Interviewer: The target is the ribonuclease P protein component from Dehalococcoidia: MQEGKTRYLTKTSQYVMVHKSGSLWSGNLLVIKALPNGFSYNRFGFIVGKKVGKAVARNRVKRLLREIMRQTKAKPGWDIVFIARPDAEKAGFTELKSQTCKLLFKAGLIVENYEKTRLSPD

The starting nanobody, numbered sequentially along its chain, is: EVQLVESGGGLVQPGGSLRLSCTTSTSLSNLATLGWYRQAPGKQRELVASILGGDYTLYADSMKGRFTISRDNARNTVFLEMNNLTTEDTAVYYCNAELETGSSLGKAYWGQGTQVTVSS

This is the structural model for those sequences.
């Protein structure tokens, strides 16, 4: 199914609900928490704290994560919060995308093209 | 396995203050989230405050302005400073931590709780 328009969590109460009730996956750059939302679409939230850096660095990390999620086909019906760890400041797009995809895959939330995973008959 | 030990609870008069402490058996930097929850008699456990991603603080709306969560990495300790307490703050307060424990869901750890009683 084609992904719809990207949507975001905009209220503190939505972030609180995902934090207190969601499931957690963690890597060295990012933590994700995810909670089923009962809708046909996803909502994404991004928490980038002051230990990541000053406002410019924090906004860069948020922008990169938003771009990654625009490119990523995630299973619909989930509220997903990304929490940047301090080392995310040093990460480029490729590193952040790689960890995002790994965490979403571990969570069962990625819709993959599986030709790559099946192609090694050799 | 992470052990969490709360302390600092007790009896306090309305308008008073308390500071809760939670000592962890691992470095705080190993934990993805740290926080305080509470459960009043006959009510569901509710979030009070958390530290996410090492330093981002998240408070339930009703706690904003009166409660402060903080951490001391050197002592592996998380604090909850509670000010201007009312009888509605009477509850057992639990320390909580979360970390990923492999290729499956992250695991939550809870302390045994410390009682806070606000009474005249």
């Amino acid at each position: 199914m084609q992904e719809g328009k990207t949507r975001y969590l905009t209220k503190t109460s939505q972030y609180v609900m995902v934090h207190k009730s969601g499931s957690l996956w963690s890597g060295n750059l990012l933590v994700i928490k995810a909670l089923p939302n009962g809708f046909s679409y996803n909502r994404f939230g991004f928490i980038v704290g002051k230990k990541v850096g000053k406002a410019v660095a924090r906004n860069r990390v948020k922008r990169l994560l938003r771009e990654i999620m625009r490119q990523t086909k995630a299973k619909p019906g989930w509220d997903i919060v990304f929490i940047a760890r301090p080392d995310a400041e040093k990460a480029g797009f490729t590193e952040l995308k790689s960890q995002t995809c790994k965490l979403l895959f571990k969570a069962g939330l990625i819709v993959e093209n599986y030709e790559k995973t099946r192609l090694s008959p050799d | 396995e992470v052990q969490l030990v709360e302390s600092g609870g007790g009896l306090v008069q309305p308008g008073g203050s308390l500071r809760l402490s939670c000592t962890t058996s691992t470095s705080l930097s190993n934990l993805a989230t740290l926080g305080w929850y509470r459960q009043a008699p006959g009510k569901q456990r509710e979030l009070v405050a958390s530290i996410l991603g090492g330093d981002y603080t998240l408070y339930a709306d009703s706690m904003k302005g009166r409660f402060t969560i903080s951490r001391d990495n050197a002592r592996n300790t998380v604090f909850l400073e509670m000010n201007n307490l009312t009888t509605e703050d009477t509850a057992v307060y639990y320390c909580n931590a979360e970390l990923e424990t492999g290729s499956s869901l992250g695991k939550a750890y809870w302390g045994q709780g410390t009682q806070v009683t606000v009474s005249s």

Designer: Every structure and binding outcome here is a prediction from modeled complexes, with nothing measured.

Interviewer: Would a nanobody with Leu52 to Asp, Leu58 to His, Gly102 to Gln and Gly106 to Glu beat the starting template?

Designer: Probably not; it is predicted to fall far short, with no reliable pose. In the template, Leu52 touches the target's His19 and Ile83, and Leu58 covers its Tyr15, Val16 and His19. Polar replacements may suit this largely greasy surface poorly.

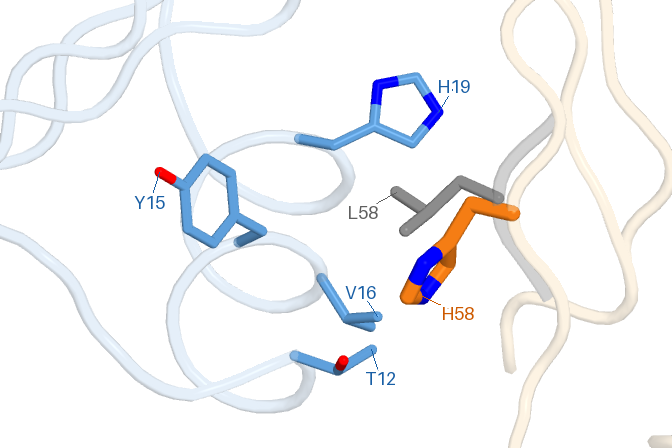
Leu58 to His, overlaid on the earlier pose near target Tyr15, Val16 and His19, with the old side chain gray, the new orange and target residues blue. The close-ups each come from a single predicted structure, whose polar contacts are dashed; the text goes by what most predictions agree on, which may be fewer bonds.

Interviewer: Sort Ala32 to Val, Tyr56 to Trp, Tyr59 to Thr and Glu100 to Tyr: stronger, weaker or no change?

Designer: No real change is predicted. Val32 adds the target's Leu24, Trp56 adds its Tyr15, and Tyr100 trades its Ser26 for Val31 and Arg85. Thr59 stays marginal. The extra packing brings no net gain, so the template stays.

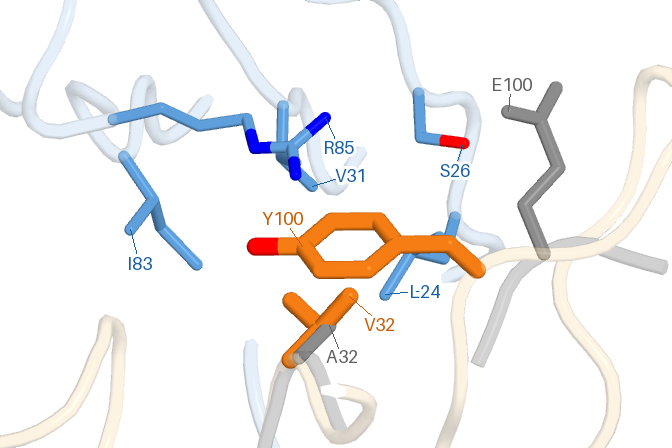
Glu100 to Tyr and Ala32 to Val near target Leu24, Ser26, Val31 and Arg85.

Interviewer: Would I regret ordering Ser29 to Glu, Ala32 to Leu, Tyr56 to Met and Ser104 to Trp?

Designer: Not really; predicted binding is about level, and the template stands. Trp104 makes a backbone hydrogen bond with the target's Ser26 and spreads over its Gly27, Lys102, Leu103 and Lys106. Leu32 and Met56 keep their predecessors' partners, while Glu29 only grazes target Lys51. Again, burying more surface is not enough.

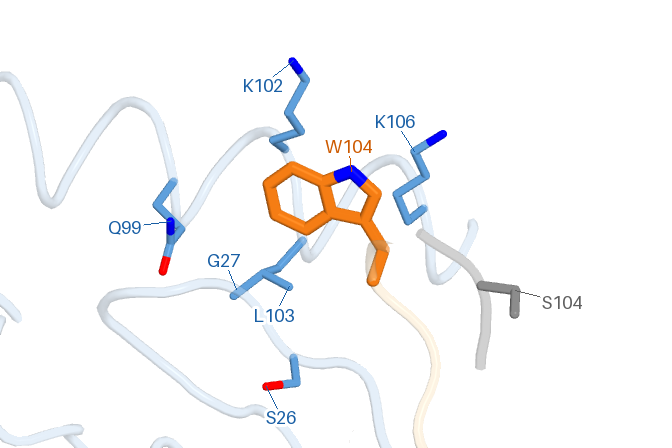
Ser104 to Trp beside target Ser26, Gly27, Lys102, Leu103 and Lys106.

Interviewer: Would Glu98 to Thr with Leu105 to Gly outdo the template?

Designer: Probably not; the prediction is much worse. Thr98 still touches the target's Leu24 but loses the salt bridge to its Lys33. Gly105 has no side chain to cover target Trp25, and the binder's Glu100 slips off target Ser26. Uncovering that aromatic ring is a plausible cost, though the swaps aren't separated.

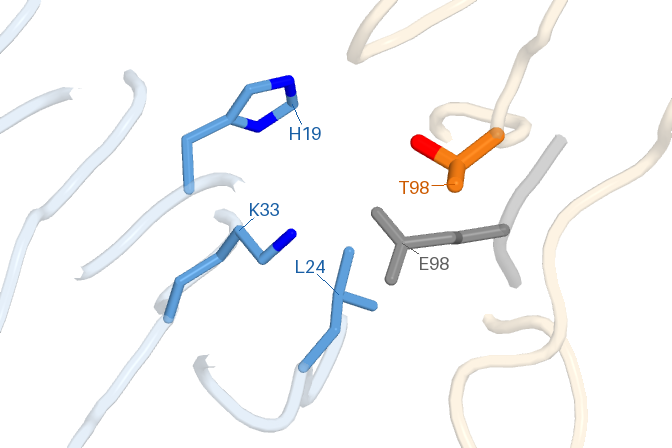
Glu98 to Thr near target His19, Leu24 and Lys33.

Interviewer: Which bin for Tyr56 to Trp with Glu98 to Phe: stronger, weaker or unchanged?

Designer: Much weaker in the prediction, with no trustworthy pose. Trp56 was tolerated in an earlier variant, so suspicion falls on Phe98. Its ring may be too bulky for the space beside the target's Leu24 and Lys33.

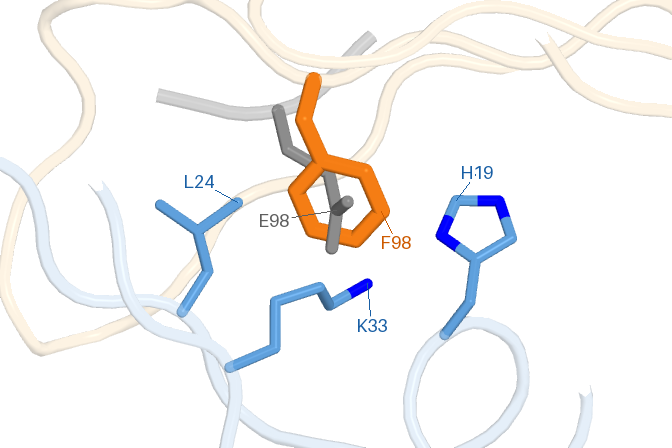
Glu98 to Phe near target His19, Leu24 and Lys33.

Interviewer: Is Asp55 to Pro, Glu100 to Asp, Ser104 to Asp and Gly106 to His an order I'd regret?

Designer: Probably; predicted binding drops sharply and no pose is dependable. The template's Asp55 hydrogen-bonds to the backbone of target Lys50 and Lys51, and its Gly106 pairs backbone to backbone with target Leu24. Proline and histidine could distort those loops, but blame can't be assigned.

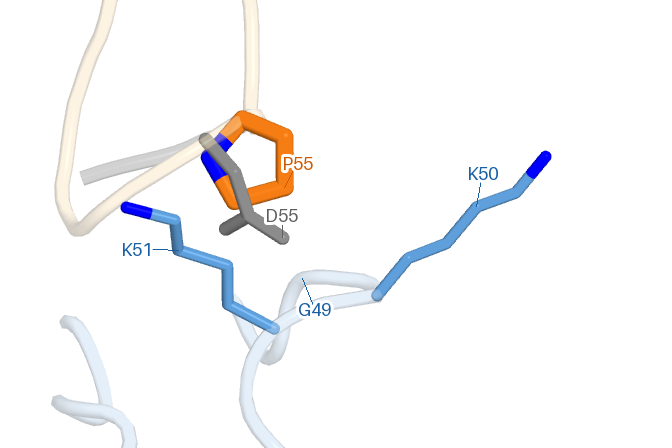
Asp55 to Pro beside target Gly49, Lys50 and Lys51.

Interviewer: If Gly53 to Val with Thr57 to Leu were built, would it bind more tightly?

Designer: Most likely, yes, by the prediction, and it becomes the template. Gly53 only brushed the target's Ile83, whereas Val53 rests against both Ile83 and Val31, a natural hydrophobic match. The binder's Gly54 gains a backbone bond to target Lys51 and its Asp61 meets target Thr12, while Ala32 and Asp55 shed contacts. Leu57 has no steady partner, so valine seems the likelier contributor.

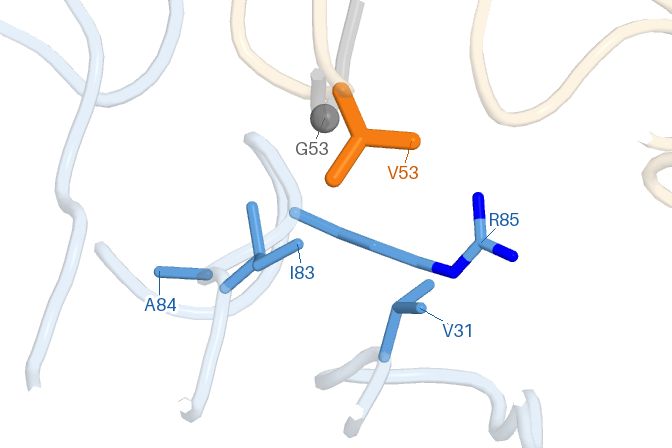
Gly53 to Val near target Val31, Ile83 and Arg85.

Interviewer: Stronger, weaker or the same for Ala32 to Leu, Asp55 to Gly, Glu98 to Ile and Ser104 to Gly?

Designer: Stronger, as modeled, and all four carry forward. Leu32 now settles against the target's Leu24. Ile98 keeps touching that leucine but gives up the salt bridge, which is evidently dispensable here. Gly104 forms backbone hydrogen bonds with target Ser26, where serine had no steady contact, and Val53 reaches target Arg85. Gly55 loosens its hold on target Lys51. The two glycines may help their loops settle, though the credit is shared.

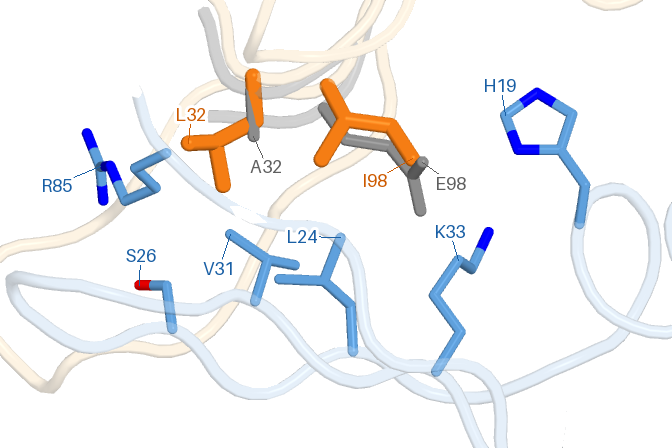
Glu98 to Ile and Ala32 to Leu around target Leu24, Val31 and Lys33.

Interviewer: Would I be sorry to order Val53 to Tyr, Tyr56 to Met, Ile98 to Arg and Glu100 to Phe?

Designer: Probably; it is predicted to be far worse, without a credible pose. Phe100 cannot make the glutamate's hydrogen bond to target Ser26 or its salt bridge to target Arg85. Tyr53 may crowd the valine's site, and Arg98 would bring positive charge near the target's Lys33.

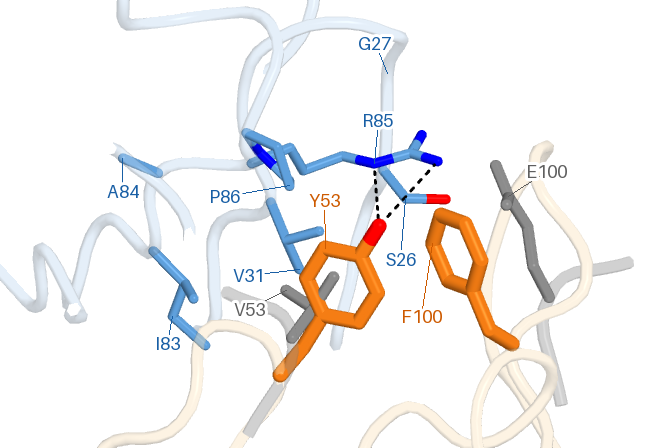
Val53 to Tyr and Glu100 to Phe near target Ser26, Val31, Ile83 and Arg85.

Interviewer: Would Thr33 to Ser with Gly102 to Pro beat the template?

Designer: Most likely, yes; predicted binding improves, making this the new template. The contacts don't explain it. Ser33 has less hold on the target's His19, and Pro102 has no steady partner. Val53 even loses target Val31 and Ile83, and Ile98 loses target Leu24. Proline might stiffen CDR3 usefully, but that is conjecture.

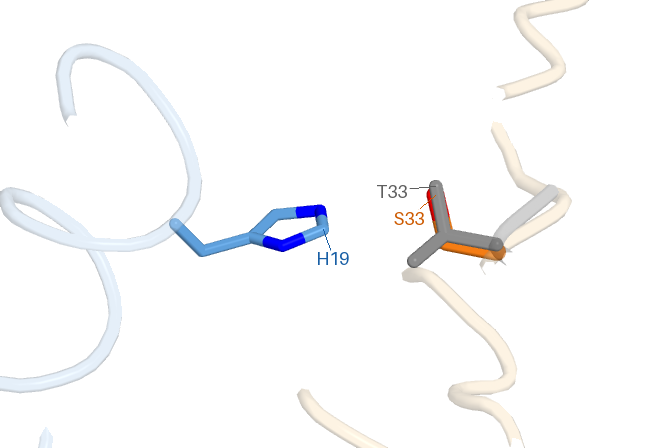
Thr33 to Ser beside target His19.

Interviewer: How would you bin Leu52 to Gln, Val53 to Glu, Gly55 to Gln and Leu105 to Tyr?

Designer: As a far weaker predicted binder, with no reliable pose. The template's Leu52 lies against target Ile47 and Ile83, Val53 against target Arg85, and Leu105 against target Trp25. Making position 52 polar again accompanies a collapse, though the other swaps could contribute.

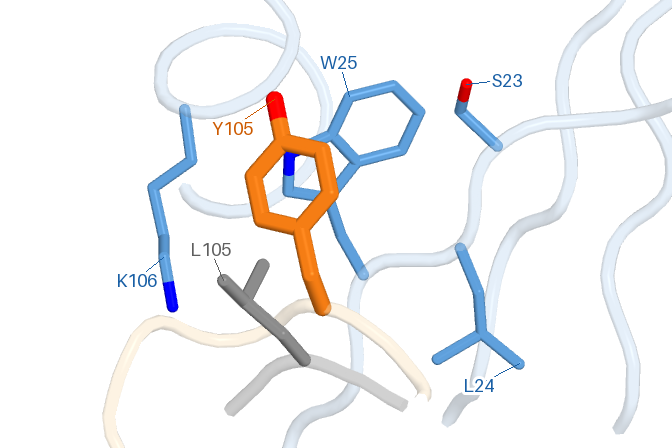
Leu105 to Tyr, overlaid on the earlier pose near target Leu24, Trp25 and Lys106.

Interviewer: Any regret in ordering Ser33 to Phe with Leu105 to Phe?

Designer: Not really; predicted binding barely moves, so the template holds. Phe33 reaches the target's His19, Leu24, Lys33 and Ile83, far beyond the serine's reach. Phe105 keeps target Trp25 and adds Lys106. Both rings fit without any evident net benefit.

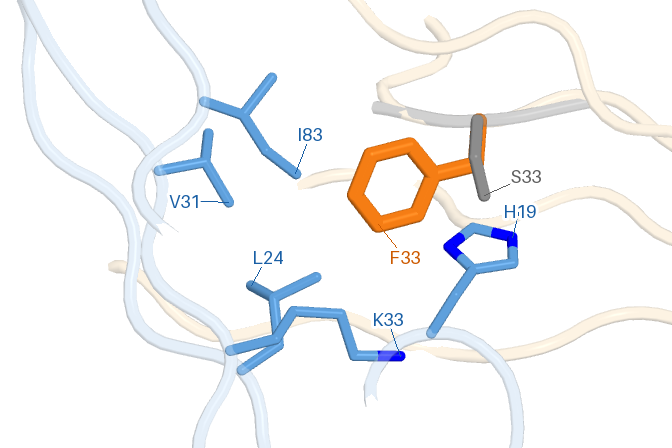
Ser33 to Phe among target His19, Leu24, Lys33 and Ile83.

Interviewer: Would Gly54 to Ile, Tyr59 to His, Gly104 to Ile and Gly106 to Lys come out ahead?

Designer: Probably not; it is modeled as far behind and finds no convincing pose. The template's Gly54 bonds to the backbone of target Lys50 and Lys51, and Gly104 to that of target Ser26. Branched isoleucine restricts backbone shape and may disrupt those pairings.

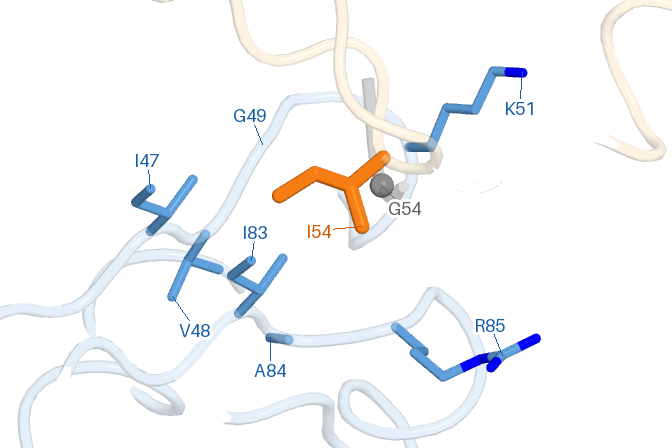
Gly54 to Ile near target Ile47, Gly49, Lys51 and Ile83.

Interviewer: Stronger, weaker or no change with Leu32 to Ala, Gly54 to Pro, Tyr59 to Trp and Gly104 to Asp?

Designer: Much weaker by prediction, and the pose is again uncertain. Alanine shortens the side chain touching target Leu24. Proline lacks an amide hydrogen and cannot take many of glycine's shapes, so it may break the pairing with target Lys50 and Lys51. Asp104 could also play a part.

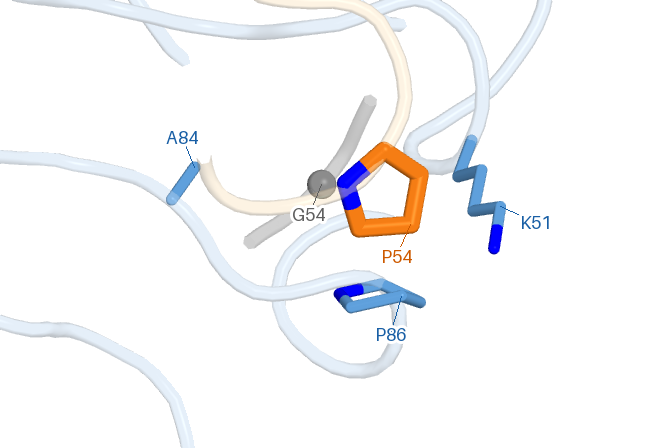
Gly54 to Pro, overlaid on the earlier pose near target Lys51, Ala84 and Pro86.

Interviewer: Would I regret Gly55 to Ser with Gly106 to Arg?

Designer: Probably; predicted binding gets much worse. Ser55 remains marginal and Arg106 gains contact with target Leu24, but Glu100 and Gly104 lose contacts with target Ser26, and Ser103 loses its bond to target Lys106. The arginine may displace CDR3. Every variant replacing the binder's Gly106 has fared badly, though always with other swaps.

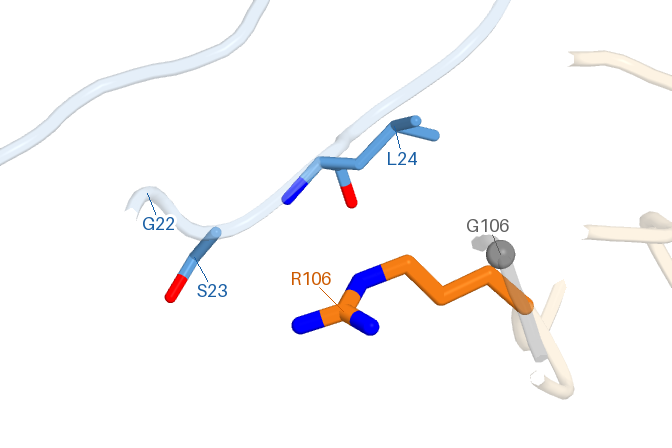
Gly106 to Arg beside target Gly22, Ser23 and Leu24.

Interviewer: Would Leu32 to Phe, Leu52 to Ile, Leu58 to Ile and Gly104 to Leu surpass the template?

Designer: Probably not; it is expected to fall well short. Phe32 adds the target's Val31, Lys33 and Ile83, Ile52 trades its Ile47 for His19, and Ile58 keeps the same partners. But Leu104 loses the bonds to target Ser26, and Val53, Glu100 and Ser103 lose contacts too. The added packing apparently cannot offset a loosened CDR3.

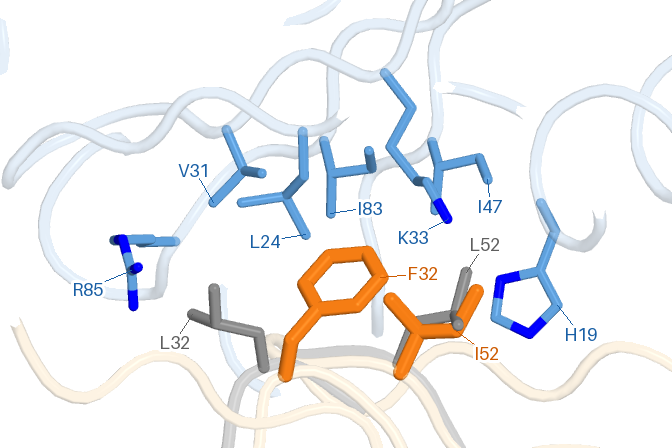
Leu32 to Phe and Leu52 to Ile near target His19, Leu24, Val31, Ile47 and Ile83.

Interviewer: Which design comes out best overall?

Designer: The template carrying Leu32, Ser33, Val53, Gly55, Leu57, Ile98, Pro102 and Gly104. It has a confidently modeled interface and is predicted to bind far better than the start: EVQLVESGGGLVQPGGSLRLSCTTSTSLSNLLSLGWYRQAPGKQRELVASILVGGYLLYADSMKGRFTISRDNARNTVFLEMNNLTTEDTAVYYCNAILETPSGLGKAYWGQGTQVTVSS

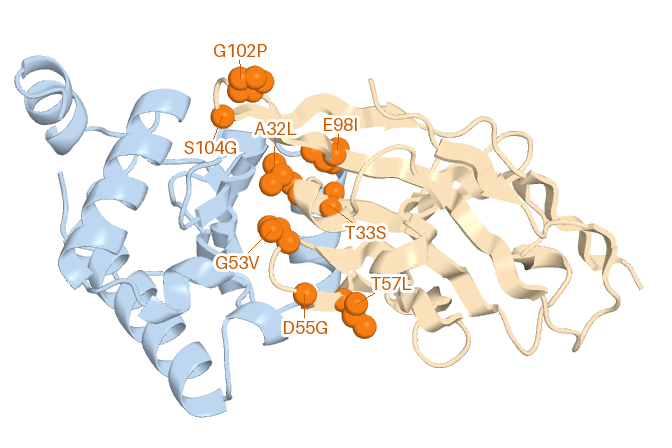
The final complex, with the target pale blue, the binder pale orange and side chains changed from the start as orange spheres.

Interviewer: So what does this target want from a binder?

Designer: The predictions favor moderate hydrophobic side chains: the binder's Leu47 and Leu58 on target Val16 and His19, Leu52 on Ile47 and Ile83, Val53 on Arg85, Leu32 on Leu24, and leucine or phenylalanine at 105 on Trp25. The binder's Tyr56 also covers target Ile47. For polar anchors, they favor the binder's Ser50 bonding to target His19, and Glu100 meeting target Ser26 and Arg85. Glycines at binder positions 54 and 104 pair with the target's backbone, and glycine looks safest at 106.

They disfavor polar residues at binder position 52, bulky ones at 98, stripping the side chain from 105, and swaps that pull CDR3 off target Ser26, although all of that evidence comes from combined swaps. Large rings that merely add contacts bring no predicted gain.